# Reading an antibody interface on a PadR-family regulator

The antibody Fv studied here covers a largely helical surface of its target, Transcription regulator PadR N-terminal domain-containing protein. This surface mixes nonpolar side chains, charged groups and exposed backbone. All structures and outcomes below are computed from a structural model, so they are plausible predictions that no experiment has checked.

Target sequence: MSEYSLKERVQMLTSSLVYGGPMTFEQIKKLDWLKNTSEYGILFYLREAERYEWIKTKCFKGDKPNIYSATAKGRKMADARD

Starting design: VH: EVQLVQSGAEVKKPGESLKISCKGSGYTNRFNALGWVRQMPGKGLEWMGIILIFLSIIRYSPSFQGQVTISADKSITTAYLQWSSLKASDTAMYYCARLTGSGKFDYWGQGTLVTVSS VL: DIVMTQTPLSSPVTLGQPASISCRSSQSLLSDDGETYLSWLQQRPGQPPRLLIYDVSNRYSGVPDRFSGSGAGTDFTLKISRVEAEDVGVYYCMQGQGPPFTFGGGTKVEIK

The two are predicted to dock like this:
């Protein structure tokens, strides 16, 4: 059984963006706590974080990768947990 | 209540290694970061880096990247700041502080004075 | 990197008189979420810093109401309406918008 629940892992991803600043998917993959997580699993966490409105995705024209960043709601999630 | 308790003052010589610690107690929000802040004698505050103890996420200030190592032991809720080879210019007060998601340092440790002299 | 510039460097103040400290950022601190992550810290002689004001104008718990913060964009001000002896120390502004997190150079408040 995992040390963290699914919701906790989504919170961990959000916190990574809150404190680390905006990241591309390739940068997120390189986070140490995600090194053993599949790309599908990371995409699942990203979609869940977006559903909670804790992160947002900025898309660009051309070949520029998407950038994921924390929202104000995501920052408040990192503050309000006790 | 959150408390950050730092290890005691250190007197070292240039070239020696050092590892100082910051232990959190009452630290209930796992998603906050613990930051290291340097204050050189008579000078201002400089952010050195942060760690999310339970996530092993580390971010260094560009000025300190490669100069120090930040680490943690989550089993005892403790963060560390480490030098492999101290310089006289490392003489300073080192604070740990909790950084929240809203970008504020709301709890501070008492500081660890590091003196490096021959 | 966001550079935070404080003025004045030193503010000698008569006891009971107001003090005003300015902080200017090299770029706007208005985030795209509509928030401004600007805080003020107080460091009394021989003590660690402590949080006074967060989000430009919100007083942290236990901070007397003689401390107030204001500003927007790139220009911010901390005011002490009536300086008391316990207010002696160095005051720092700080931006918490994102790494690298940066501080102003500090303003020393002292009684003349």
């Amino acid at each position: 059984m995992s040390e963290y629940s699914l919701k906790e892992r989504v919170q961990m991803l959000t916190s990574s963006l809150v404190y680390g600043g905006p990241m591309t998917f390739e940068q997120i993959k390189k986070l140490d706590w995600l090194k053993n997580t599949s790309e599908y699993g990371i995409l699942f966490y990203l979609r869940e974080a977006e559903r909670y409105e804790w992160i947002k995705t900025k898309c660009f024209k051309g070949d520029k990768p998407n950038i994921y960043s924390a929202t104000a709601k995501g920052r408040k999630m990192a503050d309000a947990r006790d | 209540e959150v408390q950050l308790v730092q290890s005691g003052a250190e007197v070292k010589k240039p070239g020696e290694s050092l590892k100082i610690s910051c232990k959190g107690s009452g630290y209930t929000n796992r998603f906050n970061a613990l930051g290291w802040v340097r204050q050189m004698p008579g000078k201002g505050l400089e952010w050195m880096g942060i760690i999310l103890i339970f996530l092993s996420i580390i971010r260094y200030s560009p000025s300190f990247q490669g100069q120090v190592t930040i680490s943690a032991d989550k089993s005892i809720t403790t963060a560390y700041l480490q030098w492999s080879s101290l310089k006289a210019s490392d003489t300073a007060m080192y604070y740990c502080a909790r950084l929240t998601g809203s970008g504020k340092f709301d709890y501070w440790g008492q500081g660890t004075l590091v003196t490096v002299s021959s | 990197d966001i550079v935070m510039t404080q003025t004045p460097l030193s503010s000698p103040v008569t006891l009971g008189q107001p003090a005003s400290i300015s902080c200017r950022s090299s770029q706007s601190l208005l985030s795209d979420d509509g928030e401004t992550y600007l805080s003020w810290l107080q460091q009394r002689p021989g003590q660690p810093p402590r949080l006074l004001i967060y989000d430009v104008s919100n007083r942290y718990s236990g901070v007397p109401d003689r401390f107030s913060g204001s500003g927007a964009g790139t220009d911010f001000t901390l005011k002490i309406s009536r300086v008391e002896a316990e207010d002696v120390g160095v005051y720092y502004c700080m931006q918490g918008q994102g790494p690298p997190f940066t501080f102003g150079g500090g303003t020393k408040v002292e009684i003349k």

Binder residues carry HC (heavy chain) or LC (light chain), and residues without a prefix belong to the target. Numbering runs sequentially along each chain and follows no antibody scheme.

## 1. HC I50L and LC Y37M

HC I50 in CDR-H2 rests against Y19, and LC Y37 in CDR-L1 against R75. Predicted binding is about the same as at the start, so neither change is kept. The leucine only grazes Y19, while the methionine still lies against R75, suggesting that this contact does not require a ring.

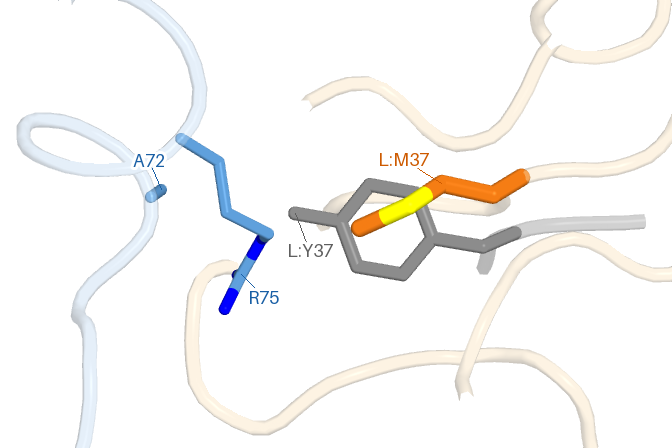
LC Y37M near A72 and R75, with the old side chain gray, the new one orange and target residues blue. Here and below, any dashes link polar atoms that lie close in one sampled model; only those that persist from model to model count as bonds in the text.

## 2. HC T28E and LC F101Y

HC T28 in CDR-H1 touches D82, and LC F101 in CDR-L3 brushes Y19. The design ties with the start in silico and is set aside. The glutamate hardly reaches D82 and the tyrosine only skims V18 and Y19, probably too lightly to matter.

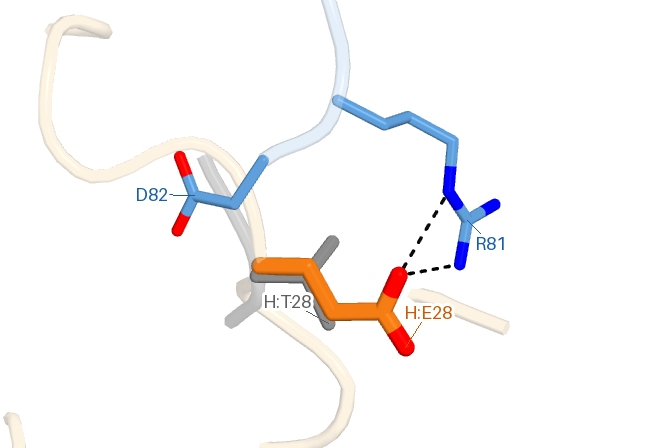
HC T28E beside target R81 and D82.

## 3. HC L55E and LC D32T

HC L55 in CDR-H2 lies on M12, and LC D32 in CDR-L1 forms a salt bridge with K56. Predicted binding hardly moves, and the start stands. The glutamate still contacts M12 and the threonine hydrogen-bonds to K56, so each may adequately replace the original.

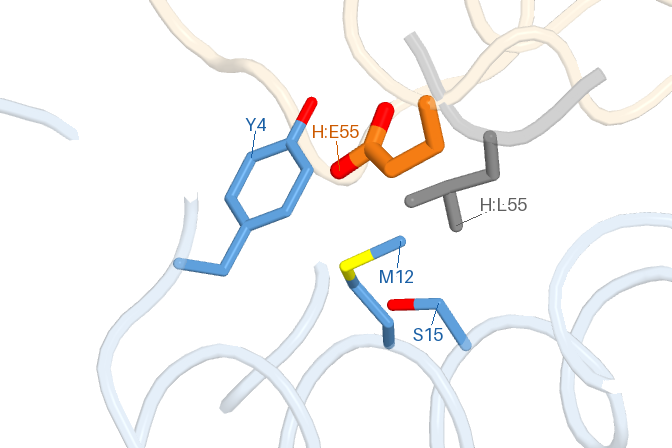
HC L55E with target Y4, M12 and S15.

## 4. HC A33V and LC Q97D

HC A33 in CDR-H1 sits against Y19, while the backbone of LC Q97 in CDR-L3 hydrogen-bonds to R75. This design underperforms in silico and is dropped. The aspartate adds a salt bridge to R75 and the valine still touches Y19, but HC F31 and HC N32 lose hydrogen bonds to Y19. The cost of stripping water from the new charge may outweigh its pairing, though neither change is isolated.

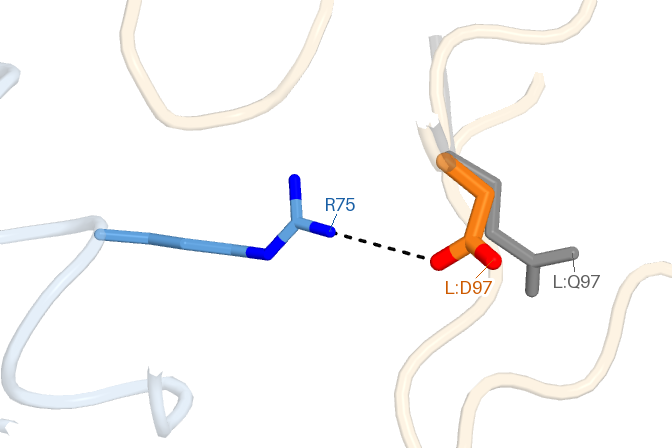
LC Q97D next to target R75.

## 5. LC S31D/P99Q

LC S31 in CDR-L1 has no lasting target contact, and LC P99 in CDR-L3 rests on G20. The pair is predicted to bind better, giving a new best design so far. The glutamine hydrogen-bonds to the Y19 backbone, which a proline side chain cannot do. That bond is a plausible cause, since the aspartate stays clear of the target, although CDR-H2 contacts also shift around L31 and W33.

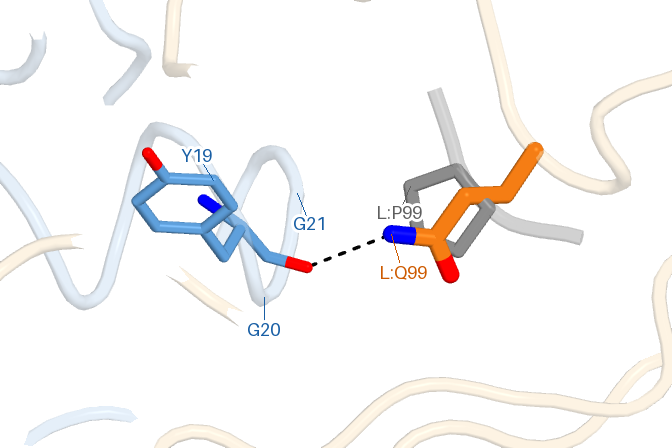
LC P99Q with target Y19, G20 and G21.

## 6. HC L99G/T100N

In CDR-H3, HC L99 presses on Y19 and bonds to it through its backbone, while HC T100 grazes Y19 and D79. Predicted binding is much weaker, and both changes are discarded. The asparagine gains a hydrogen bond to D79, but the glycine retains only the backbone bond. Lost nonpolar cover for Y19 and a floppier loop are likely costs.

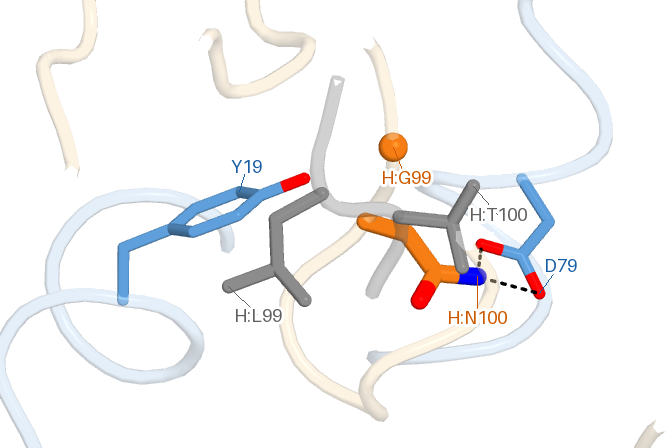
HC L99G/T100N with target Y19 and D79.

## 7. HC F54L/T100S and LC Q97L

HC F54 in CDR-H2 and LC Q97 lack stable target contacts at this stage, and HC T100 lightly touches Y19 and D79. The design outperforms the best so far in silico, and all three changes carry forward.

The new contacts are faint: HC L54 with Y4 and M12, HC S100 with Y19 and D79, and LC L97 with R75. They do not explain the gain, which may be indirect, as HC T28 gains a hydrogen bond to R81 and HC N29 to the D79 backbone.

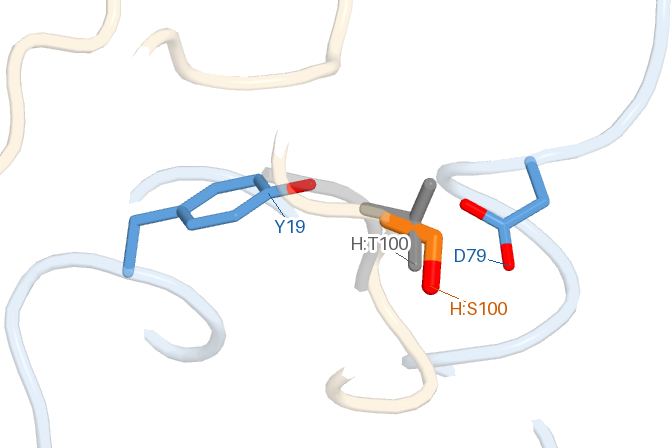
HC T100S near target Y19 and D79.

## 8. HC N29S/N32P and LC Y37D

In CDR-H1, HC N29 hydrogen-bonds to the backbone of A78, D79 and A80, and HC N32 to Y19, A78 and D79. LC Y37 leans on R75. The result is predicted to bind worse and is not kept. The serine merely touches D79, and the proline and aspartate disengage. Proline may distort the loop, and aspartate is probably too short to cover R75.

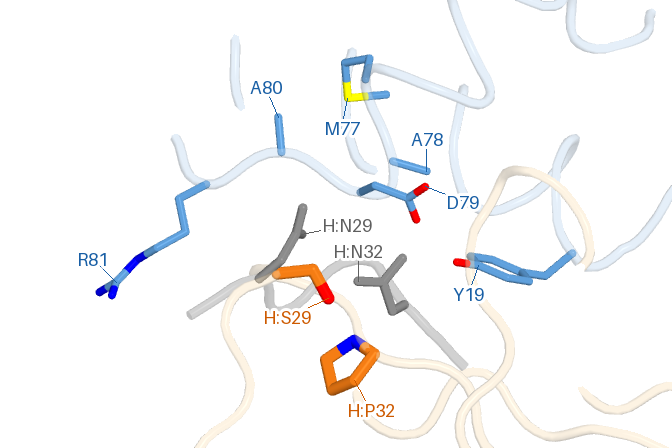
HC N29S/N32P with target Y19 and M77 through R81.

## 9. HC T28L/G101Y and LC D31F

HC T28 hydrogen-bonds to R81, the backbone of HC G101 in CDR-H3 bonds to Y19 and D79, and LC D31 skims A72. This combination underperforms heavily in silico and is rejected. The leucine leaves R81 and the phenylalanine meets R75. The tyrosine contacts S15, Y19, R75 and A78 but gives up the backbone bond to D79. Despite those added contacts, its ring may crowd a site suited to glycine.

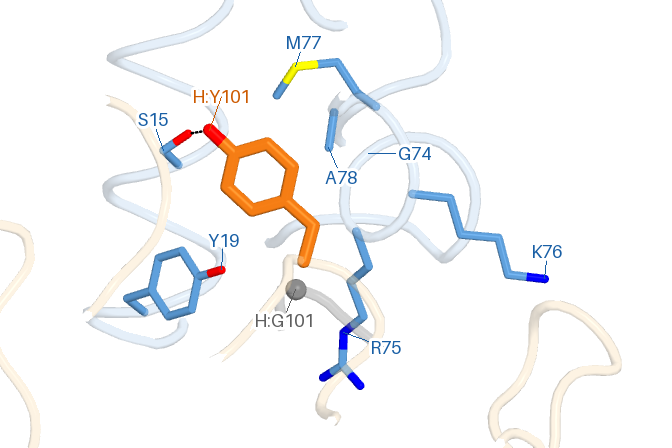
HC G101Y among target S15, Y19 and G74 through A78.

## 10. HC T28V/F31Y/S102D

HC T28 bonds to R81, HC F31 in CDR-H1 lies over Q11 and M12, and HC S102 in CDR-H3 hydrogen-bonds to D79. Predicted binding is essentially unchanged, so nothing is adopted. The tyrosine keeps the ring contacts and adds a hydrogen bond to Q11, while the valine loses R81 and the aspartate brings a like charge near D79. Gains and losses may cancel.

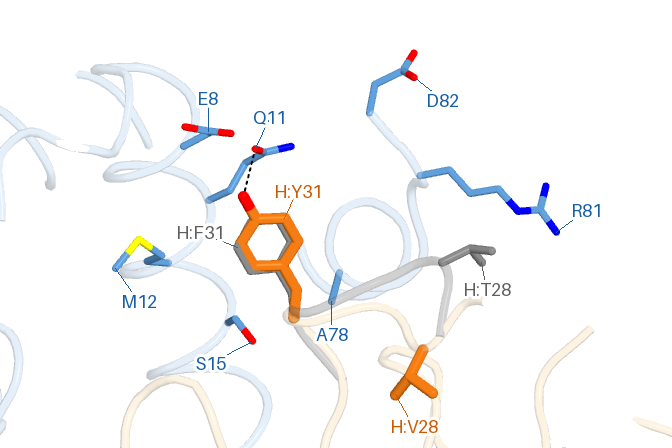
HC T28V/F31Y with target E8, Q11, M12, S15, A78, R81 and D82.

## 11. HC N29W/R30Y

HC N29 bonds to the backbone from A78 to A80, and its neighbour HC R30 forms salt bridges with E8 and D82. The design is level in silico, and the best design so far stays. The tryptophan finds no stable partner, but the tyrosine settles against Y4 and M12. This new packing may compensate for the lost polar contacts.

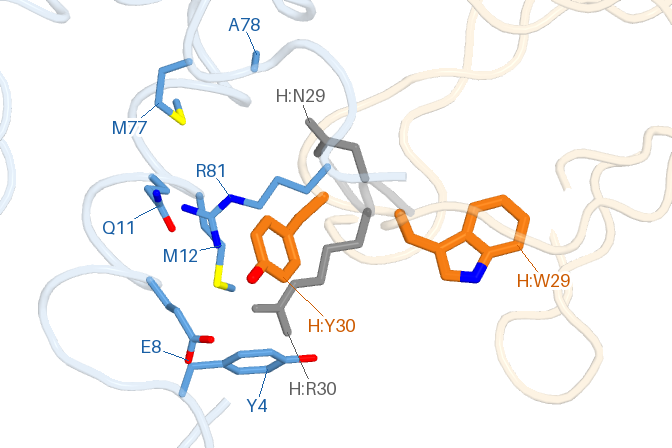
HC N29W/R30Y with target Y4, E8, Q11, M12, M77, A78 and R81.

## 12. HC N29G/N32V/A33V

HC N29 and HC N32 hydrogen-bond around A78 and D79, and both HC N32 and HC A33 engage Y19. Predicted binding stays about the same, and the changes are left behind. The asparagines' bonds vanish, while HC V33 still touches Y19. Those bonds may be worth little more than the bonds to water that they replace.

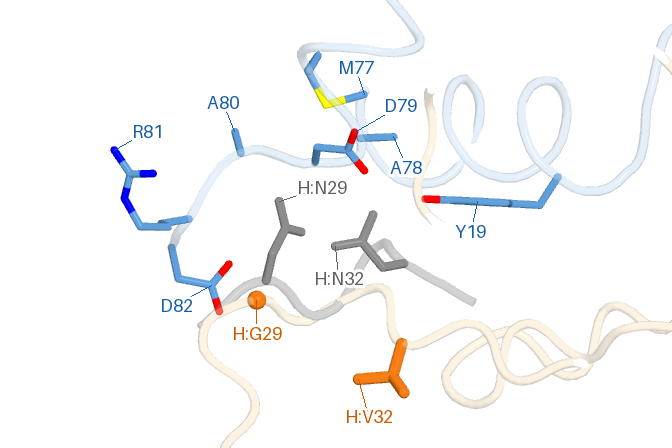
HC N29G/N32V with target Y19 and M77 through D82.

## 13. HC N32V/I57V

HC N32 bonds to Y19, D79 and the A78 backbone, while HC I57 in CDR-H2 sits against S16 and L31. Predicted binding is stronger, and both changes join the best design so far. HC V57 keeps the same partners with less bulk, and HC V32 makes no lasting contact. The backbones of HC T28 and HC R30 now bond to D82, so CDR-H1 may sit more favorably, though neither change can take sole credit.

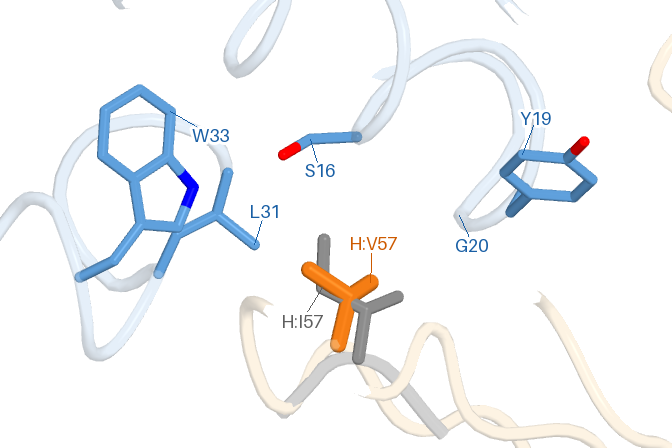
HC I57V with target S16, Y19, G20, L31 and W33.

## 14. HC L55I/R59F

In CDR-H2, HC L55 contacts M12 and W33, and HC R59 hydrogen-bonds to the G20 backbone. The pair is predicted to bind worse and is dropped. The isoleucine keeps the leucine's partners, and the phenylalanine lies against Y19, G20 and M23. A phenyl ring cannot replace arginine's hydrogen bond, which is a likely source of the loss.

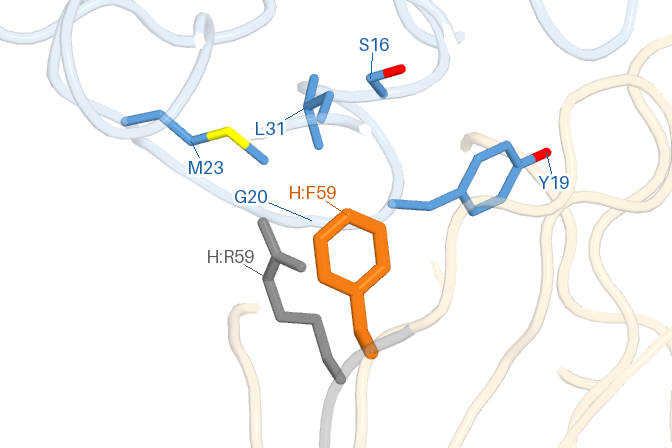
HC R59F with target S16, Y19, G20, M23 and L31.

## 15. HC S100M/G101F and LC Q99F

HC S100 grazes Y19 and D79, the HC G101 backbone bonds to Y19, R75 and D79, and LC Q99 bonds to the Y19 backbone. Far weaker predicted binding rules this design out. The methionine touches D79, and HC F101 covers R75, K76 and D79 but loses the bonds to Y19 and R75. LC F99 disengages. Added bulk seems to disrupt the hydrogen bonding around Y19 from both chains.

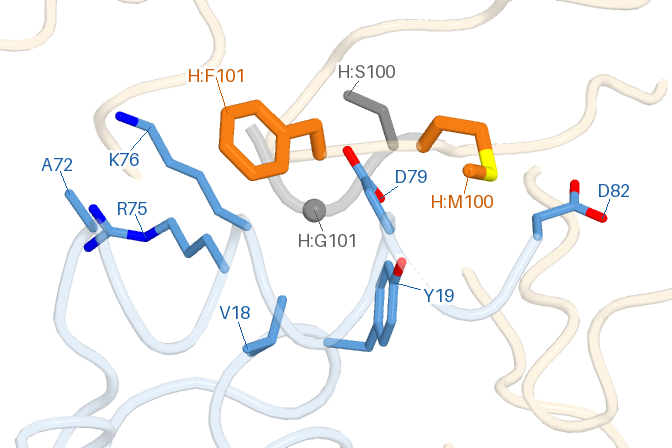
HC S100M/G101F with target V18, Y19, A72, R75, K76, D79 and D82.

## 16. HC L54D and LC D33T

HC L54 brushes Y4, while LC D33 in CDR-L1 forms a salt bridge with K56 and bonds to the A72 backbone. In silico, the design underperforms by a wide margin and is discarded. The threonine keeps only its packing against A72, and HC D54 has no stable partner. Losing the charge pair probably hurts, as may placing an acid near the nonpolar patch around Y4.

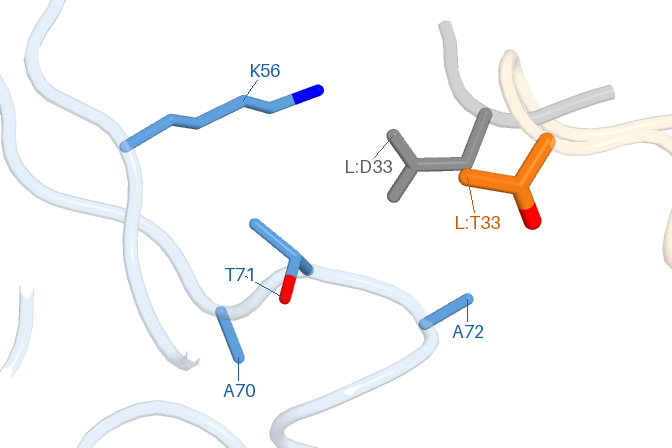
LC D33T with target K56, A70, T71 and A72.

## 17. HC F31I/G101K

HC F31 spans Q11, M12, S15 and A78, and the HC G101 backbone bonds to Y19, R75 and D79. The design is predicted to bind far worse and is not retained. The isoleucine reaches only M12 and S15. The lysine lies along R75 and D79 without the backbone bonds to them, again suggesting that a large side chain obstructs the loop's close approach.

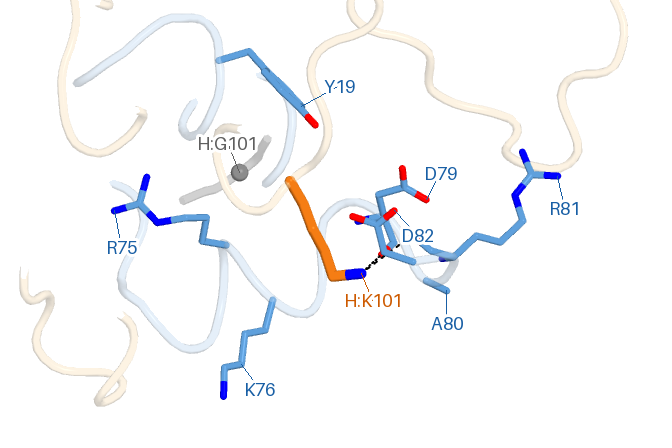
HC G101K with target Y19, R75, K76 and D79 through D82.

## 18. HC L54Y and LC Q99F

HC L54 lightly touches Y4, and LC Q99 hydrogen-bonds to the Y19 backbone. Predicted binding is much weaker, so neither change is kept. The tyrosine makes no lasting contact, and the phenylalanine rests on G20 and G21. Such packing appears a poor substitute for the glutamine's bond, although HC L54Y may share the blame.

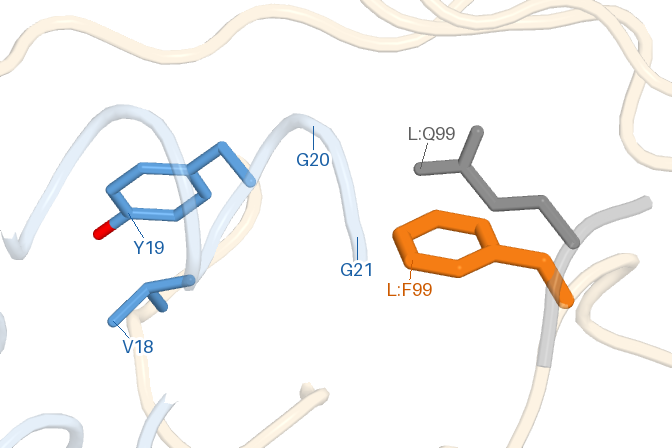
LC Q99F with target V18, Y19, G20 and G21.

## The final design and what this target wants

Design 13 is the best overall and is predicted to bind far better than the start, with a confidently modelled interface. It carries HC N32V/F54L/I57V/T100S and LC S31D/Q97L/P99Q.

Final design: VH: EVQLVQSGAEVKKPGESLKISCKGSGYTNRFVALGWVRQMPGKGLEWMGIILILLSVIRYSPSFQGQVTISADKSITTAYLQWSSLKASDTAMYYCARLSGSGKFDYWGQGTLVTVSS VL: DIVMTQTPLSSPVTLGQPASISCRSSQSLLDDDGETYLSWLQQRPGQPPRLLIYDVSNRYSGVPDRFSGSGAGTDFTLKISRVEAEDVGVYYCMQGLGQPFTFGGGTKVEIK

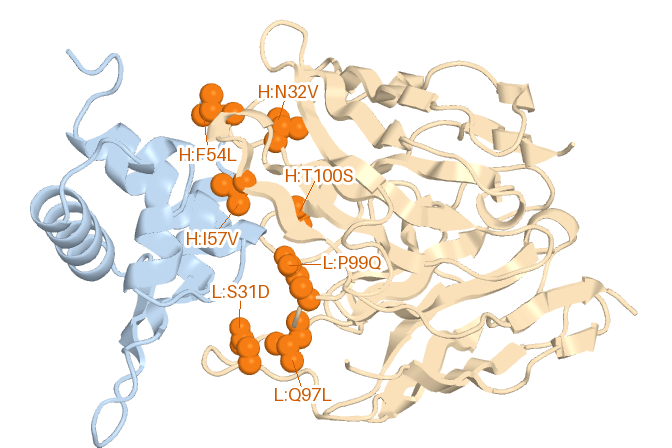
The whole final complex, with the target pale blue, the binder pale orange and side chains that differ from the start as orange spheres.

Because the changes come in groups, preferences at single positions are inferences. The predictions favor surrounding Y19 with nonpolar side chains (HC A33, HC L52 and HC L99) while offering hydrogen-bond donors to the Y19 and G20 backbone (LC Q99 and HC R59). They also favor glycine at HC 101, whose backbone reaches Y19, R75 and D79.

Around this core, they favor an aromatic ring at HC 31 over Q11 and M12, aliphatic residues at HC 54 and HC 57, and an acid at LC 33 facing K56. LC 37 appears to need enough length to lie against R75. HC 28, HC 29 and HC 30 seem more tolerant, and the hydrogen bonds of HC N32 look dispensable.

The changes to avoid are those found in the largest predicted losses, especially bulk at HC 101, phenylalanine at LC 99, glycine at HC 99, aspartate or tyrosine at HC 54, and removal of the LC 33 charge. Near Y19 and G20, extra packing is not predicted to repay the hydrogen bonds it displaces.